Nanobody mutations against a Holdemania PTS transporter subunit

Target, the PTS N-acetylglucosamine transporter subunit IIBC from Holdemania (possibly one domain of it): MRKFLIATHGTLASGIQNALRIITGEIDRVMVIDAFAGPENPVNQIQIYFDQLNDQDEVIILTDLPGGSVNQMLIRYVKRPQTHLVSGVNLSLVLALILDPGEMDTCSLIRQAIPEARQQMLYINEKVEQMSAELNAFF

Starting nanobody: QVQLQESGGGLVEAGGSLRLSCLGSGLTKLLSRMGWFRQAPGKEREFVASIALIDGSTNYADSVKGRFTISRDNAKNTVYLQMSSLKPEDTAVYYCAGAGYNFKMVWGQGTQVTVSS

Folding the sequences together gives this model.
Amino acid sequence: MRKFLIATHGTLASGIQNALRIITGEIDRVMVIDAFAGPENPVNQIQIYFDQLNDQDEVIILTDLPGGSVNQMLIRYVKRPQTHLVSGVNLSLVLALILDPGEMDTCSLIRQAIPEARQQMLYINEKVEQMSAELNAFF
Amino acid sequence: QVQLQESGGGLVEAGGSLRLSCLGSGLTKLLSRMGWFRQAPGKEREFVASIALIDGSTNYADSVKGRFTISRDNAKNTVYLQMSSLKPEDTAVYYCAGAGYNFKMVWGQGTQVTVSS
């Protein structure tokens, strides 16, 4: 089963999960670690997550800062089969990954999803100026 | 993963009325605005009307103001176009449209409206 672990400094992971719940209604495949948000040791939380996985489970790990402490805690797990680590998480990236109908292998999905998510970072003031007259009338 | 399905098209005499419906399905919470475009044979597609799904604000093309009314029923994921005082010039295929994120448009299949003189 393709599963998702979102791990971030503070409650960013939970915030993304809440937005996913609102948008999709289904988050059963999504687990979160809000590192340093409470008393639990993030290293222990990560270990527990991976101990509960089935050998057949494929995991996409999504972290905030590349090379940051959360990201570095998870790097060792890329040696696990069918385990993928991605940094720079945002809502658009998670949506692109989760909404895939399962037709694409995971590495290819990740390679496609990352540039697609980057393209959602828009300066809307300029976007509106570039829109066609038809689209401007619609909006 | 959002689908739009129009209904309510048909043949109507000039001066008559017709109500179009557009049902949204799938991830409809990604839609911010829904509306209608139309395309007559040999002409470019043109905007007709739109409605914001959160606050109900509307936009209308000048050619339909005062004759067409767009409305929504969020509980049913449905948007309506009430067309009144119809003219032969309103004859077209009417397409439901929705704005997803990244300003990407989602389109229905279209429904024919024919106004006879």
């Amino acid at each position: 089963m393709r599963k998702f672990l979102i791990a971030t400094h503070g409650t960013l992971a939970s915030g993304i999960q809440n937005a996913l719940r609102i948008i999709t209604g289904e988050i059963d495949r999504v687990m979160v670690i809000d590192a340093f948000a409470g008393p639990e040791n993030p290293v222990n939380q990560i270990q527990i997550y991976f101990d509960q996985l089935n050998d057949q489970d494929e995991v996409i790990i999504l972290t905030d800062l590349p090379g940051g402490s959360v990201n570095q805690m998870l790097i060792r797990y890329v040696k696990r089969p069918q385990t993928h680590l991605v940094s720079g998480v945002n809502l658009s990236l998670v949506l692109a990954l989760i909404l895939d109908p399962g037709e694409m292998d995971t590495c290819s999905l990740i390679r496609q999803a990352i540039p697609e998510a980057r393209q959602q970072m828009l300066y809307i003031n300029e976007k509106v100026e570039q829109m066609s007259a038809e689209l401007n009338a619609f909006f | 993963q959002v689908q739009l399905q129009e209904s309510g098209g048909g043949l109507v005499e000039a001066g008559g009325s017709l109500r179009l419906s557009c049902l949204g399905s799938g991830l409809t919470k990604l839609l911010s605005r829904m509306g209608w475009f139309r395309q007559a044979p040999g002409k470019e597609r043109e905007f007709v009307a739109s409605i914001a799904l959160i606050d109900g604000s509307t936009n209308y093309a000048d050619s339909v103001k005062g004759r067409f009314t767009i409305s929504r029923d969020n509980a049913k994921n449905t948007v309506y176009l009430q067309m009144s005082s119809l003219k032969p010039e309103d004859t077209a295929v009417y397409y439901c449209a929705g704005a997803g994120y990244n300003f990407k448009m989602v389109w229905g299949q279209g429904t024919q409206v024919t106004v006879s003189s």

The site includes target helix residues I23, L99, Q120, K127, E134, L135 and F138, and loop residues M131 and F139. The nanobody meets it with all three binding loops (CDRs) and part of its framework. Numbering is sequential along each chain, and every mutation is in the binder. All structures and binding effects here are computed, not measured.

1. Q: What does Y101Q do to binding? A: It strengthens predicted binding and is kept. In CDR3, tyrosine rests against target Q120, whereas glutamine forms a hydrogen bond with it. Pairing the amide side chains may explain the gain.

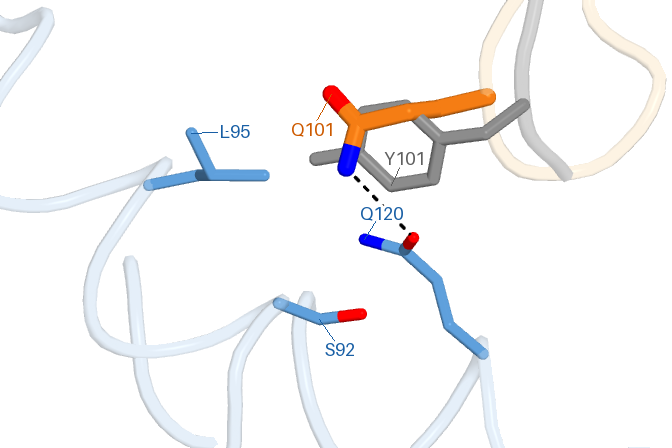
Y101Q is shown with the old side chain in gray, the new one in orange, and target S92, L95 and Q120 in blue. These views use one predicted model apiece and draw its polar contacts as dashes; a bond that most other predictions lack is treated as absent in the text.

2. Q: How should F103M compare with the best design so far? A: Binding is expected to be impaired, so F103 stays. This CDR3 ring lies against target L122, I124, K127, M131 and F139. With methionine, no reliable bound arrangement emerges, perhaps because this version of the loop depends on the ring's broad surface.

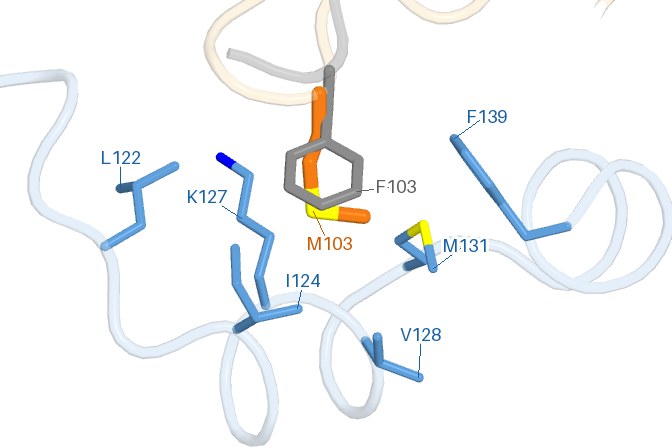
F103M is shown with target L122, I124, K127, M131 and F139.

3. Q: Does L30K help or hurt? A: It hurts predicted binding and is dropped. The CDR1 leucine touches target I23, while the lysine variant cannot be placed with confidence. A charge probably suits this nonpolar contact poorly.

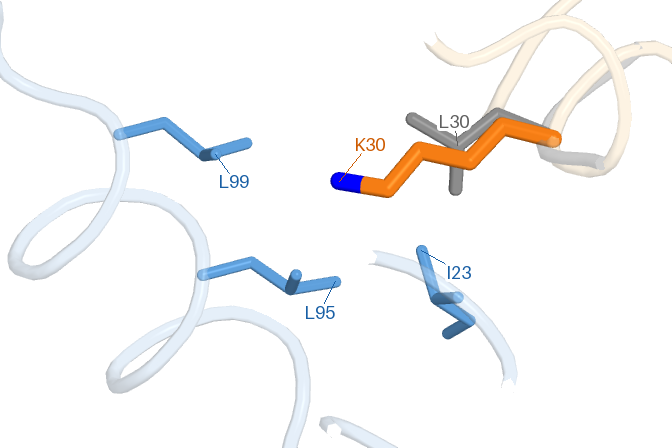
L30K is laid onto the earlier pose beside target I23, L95 and L99.

4. Q: How is binding affected by M105I? A: Hardly at all in the prediction, and M105 stays. Either CDR3 side chain provides hydrophobic contact with target L135 and F138. Binder A97 gains contact with target F138, while binder N59 loses its hydrogen bond to that residue's backbone.

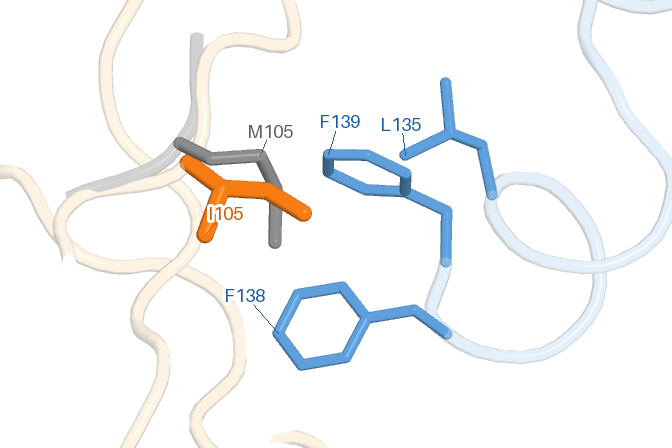
M105I is shown with target L135, F138 and F139.

5. Q: Is binding preserved, improved or reduced following L30K+A52D+F103M? A: Predicted binding is reduced, and the candidate is dropped. Binder L30 and F103 meet target I23 and the patch around M131, respectively, while A52 in CDR2 has no steady partner. The new pose is uncertain. L30K and F103M each hurt alone, so the role of A52D is unknown.

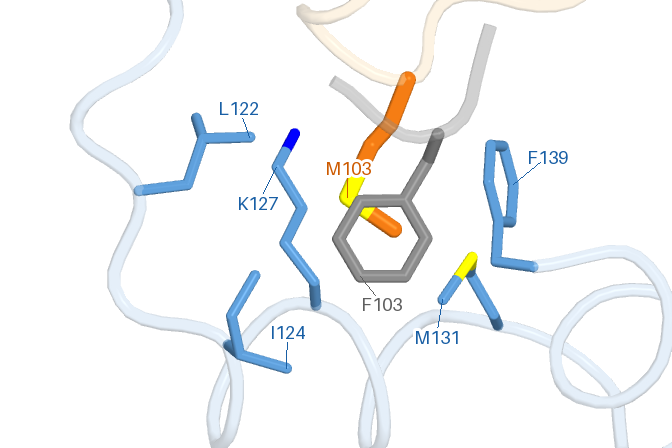
F103M is shown with target L122, I124, K127, M131 and F139.

6. Q: What does T58A+Q101Y+F103M do to binding? A: It strengthens predicted binding, and all three mutations carry forward. Binder position 101 trades its hydrogen bond with target Q120 for contact with target I23. Methionine at 103 keeps target K127, M131 and F139 but gives up L122 and I124. CDR2 position 58 has no steady contact either way. Elsewhere, binder L30 replaces Q1 and L27 against target L99. Since F103M alone hurts, its effect seems to depend on the accompanying residues.

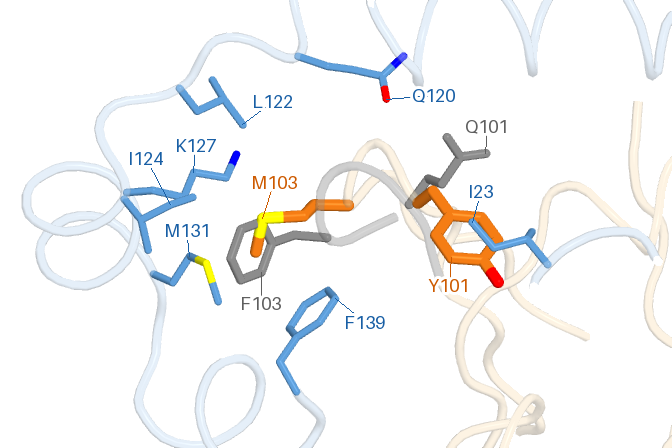
F103M and Q101Y are shown with target I23, Q120, K127, M131 and F139.

7. Q: How should R33Y+A97D+M103K compare with the best design so far? A: Binding is expected to be greatly impaired, and nothing is kept. Beforehand, binder R33 hydrogen-bonds to the backbone of target F138, binder A97 touches that residue, and binder M103 meets target K127, M131 and F139. The candidate has no dependable pose. New charges at largely nonpolar contacts are a plausible cause, though no mutation is isolated.

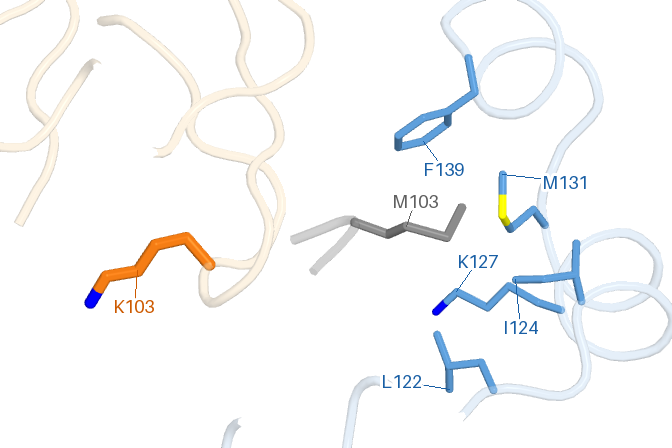
M103K is laid onto the earlier pose beside target K127, M131 and F139.

8. Q: Does M105L help or hurt? A: It hurts predicted binding badly and is dropped. Leucine still meets target L135, F138 and F139, but binder F47 loses its backbone hydrogen bond and packing with target E134, and binder L30 leaves target L99. Given that isoleucine is tolerated in an earlier design, precise shape and context may matter more than hydrophobicity alone.

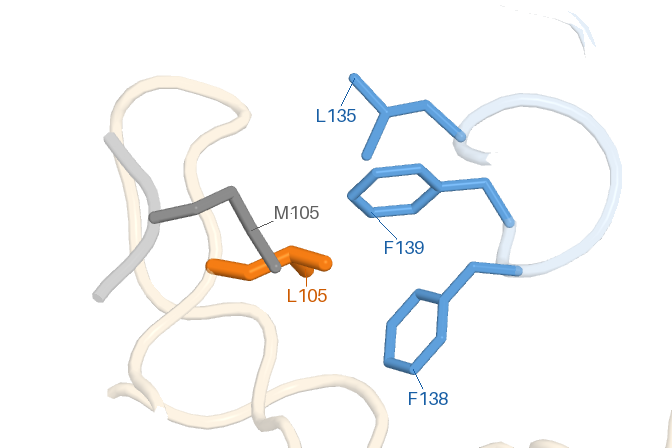
M105L is shown with target L135, F138 and F139.

9. Q: How is binding affected by M103F? A: Very negatively in the prediction, so M103 stays. The ring gains target L122 and I124 but loses M131. The pose shifts, separating binder Y101 from target I23 and binder L30 from target L99. Flexible methionine appears to fit this arrangement better.

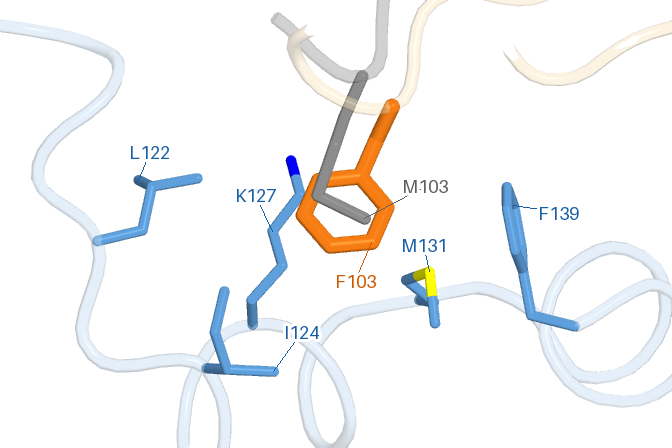
M103F is shown with target L122, I124, K127, M131 and F139.

10. Q: Is binding preserved, improved or reduced following A58T+M103F+M105L? A: Modelled binding is reduced, and the candidate is dropped. Binder position 58 still has no steady partner, 103 adds target I124, and 105 keeps its neighbours. Binder Y101 moves from target I23 to Q120, and binder L30 from target L99 to I23. The loss is milder than with M103F or M105L alone, suggesting that the effects do not simply add.

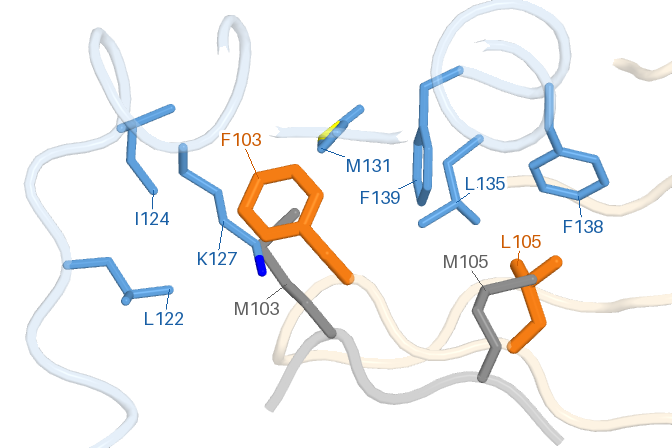
M103F and M105L are shown with target I124, M131, L135, F138 and F139.

11. Q: What does R33F do to binding? A: It greatly weakens predicted binding, so R33 stays in CDR1. Phenylalanine retains contact with target F138 and F139, but cannot donate arginine's hydrogen bond to the F138 backbone. Binder F47 also loses target E134 and F138. A salt bridge gained between binder R45 and target E134 apparently does not compensate.

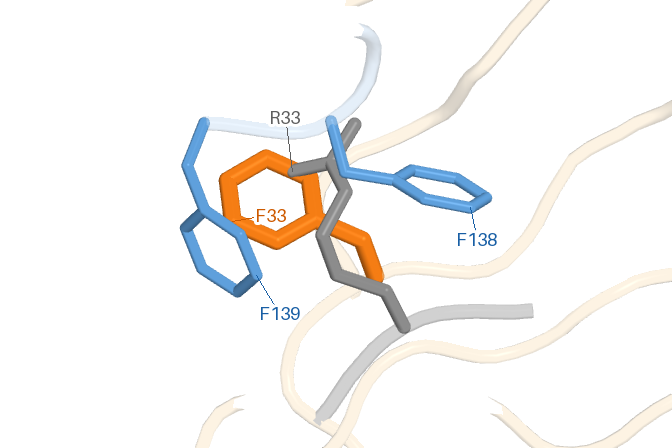
R33F is shown with target F138 and F139.

12. Q: How should D55G compare with the best design so far? A: Binding is expected to be greatly improved, and the mutation is kept. Neither residue at this CDR2 position steadily touches the target, so contacts do not explain the result. Removing a charge or freeing the loop's backbone might contribute.

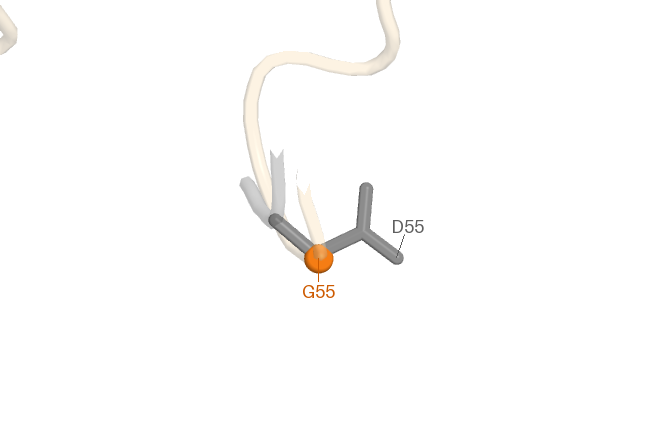
D55G is shown with no target residue close enough to draw.

13. Q: Does R33V help or hurt? A: It hurts predicted binding severely and is dropped. Valine touches target F138 and F139, but the hydrogen bonds from binder positions 33 and 50 to the F138 backbone disappear. Binder F47 again loses target E134. As with R33F, nonpolar contact seems a poor substitute for arginine's hydrogen bond.

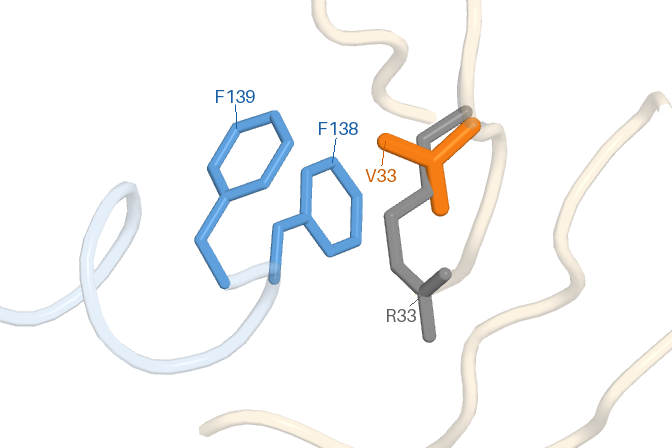
R33V is shown with target F138 and F139.

14. Q: How is binding affected by L30M+G35H+G98R? A: Very negatively in the prediction, and nothing is kept. Beforehand, binder L30 meets target L99, while G35 in CDR1 and G98 in CDR3 just graze target F138. Afterwards, the pose is uncertain. Large side chains replacing the glycines may crowd the target's ring, although no single mutation can be blamed.

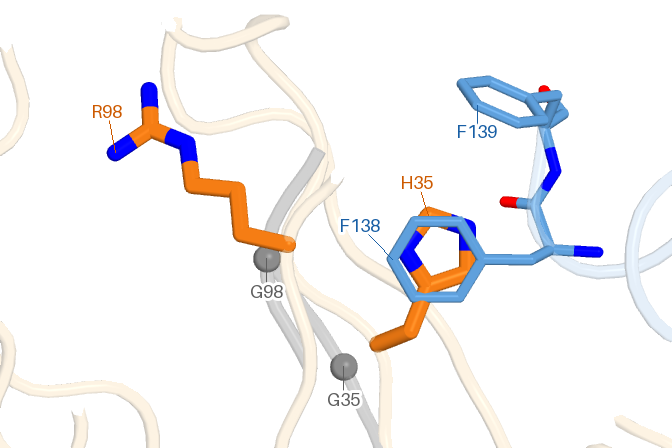
G35H and G98R are laid onto the earlier pose beside target F138 and F139.

15. Q: Is binding preserved, improved or reduced following M103F, now with binder G55 present? A: Predicted binding is sharply reduced, so M103 stays. The ring again exchanges target M131 for L122 and I124 while keeping K127 and F139. Reaching those extra residues does not appear to give a better fit.

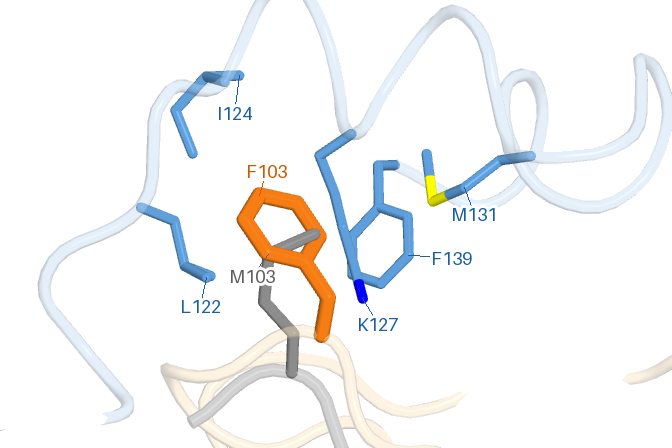
M103F is shown with target L122, I124, K127, M131 and F139.

16. Q: What does M34R+N102D+M103F do to binding? A: It weakens predicted binding and is dropped. CDR1 position 34 still only brushes target F138, and CDR3 position 102 stays against target Q120. Phenylalanine again trades target M131 for L122 and I124, and binder K29 loses its salt bridge with target E26. M103F alone does more harm, so the other mutations may partly offset it.

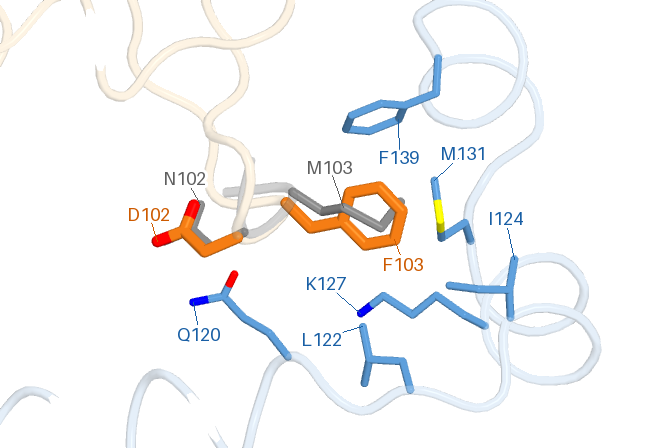
M103F and N102D are shown with target Q120, L122, I124, M131 and F139.

17. Q: How should G35L+S50T+G98S compare with the best design so far? A: Binding is expected to be greatly impaired, and nothing is kept. Binder S50 in CDR2 touches target F138 and hydrogen-bonds to its backbone, with both glycines close to that residue. The candidate cannot be placed reliably. Every mutation adds bulk, which suggests crowding around target F138.

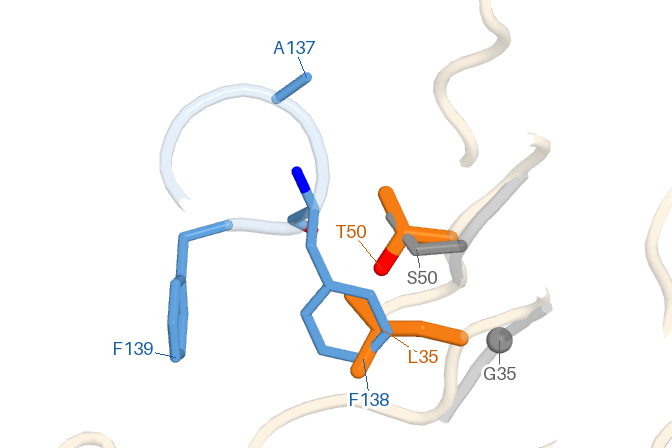
S50T and G35L are laid onto the earlier pose beside target A137, F138 and F139.

The best design overall is candidate 12, which carries D55G+T58A+F103M relative to the start and is predicted to bind far better, with a confidently modelled interface.

Final sequence: QVQLQESGGGLVEAGGSLRLSCLGSGLTKLLSRMGWFRQAPGKEREFVASIALIGGSANYADSVKGRFTISRDNAKNTVYLQMSSLKPEDTAVYYCAGAGYNMKMVWGQGTQVTVSS

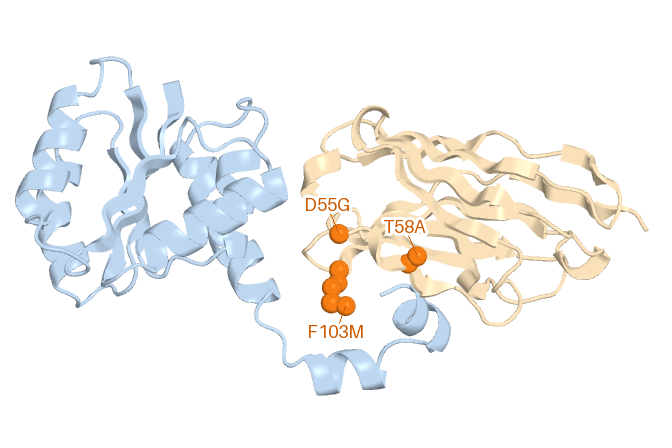
The final complex is shown with the target in pale blue, the binder in pale orange, and side chains that differ from the start as orange spheres.

What does this target want from a binder? The predictions favor a close fit around target F138. Binder F37, F47, A97, A99 and M105 supply nonpolar contact, while binder R33 and S50 hydrogen-bond to its backbone. Nearby, binder N59 bonds to the backbone of target A137, and binder F47 makes a backbone hydrogen bond with target E134.

Beyond that pocket, they favor flexible methionine at binder 103 against target K127, M131 and F139, at least alongside binder A58 and Y101. Binder I54 and Y101 cover target I23, binder L30 meets target L99, and binder K29 pairs with target E26. Glycine is strongly favored over aspartate at binder 55, despite making no steady contact.

The predictions argue against nonpolar replacements for binder R33, lysine at 30 and leucine at 105. Less certainly, since these mutations come only in combinations, they also disfavor added bulk at binder 35, 50 and 98, and charge at 97 and 103.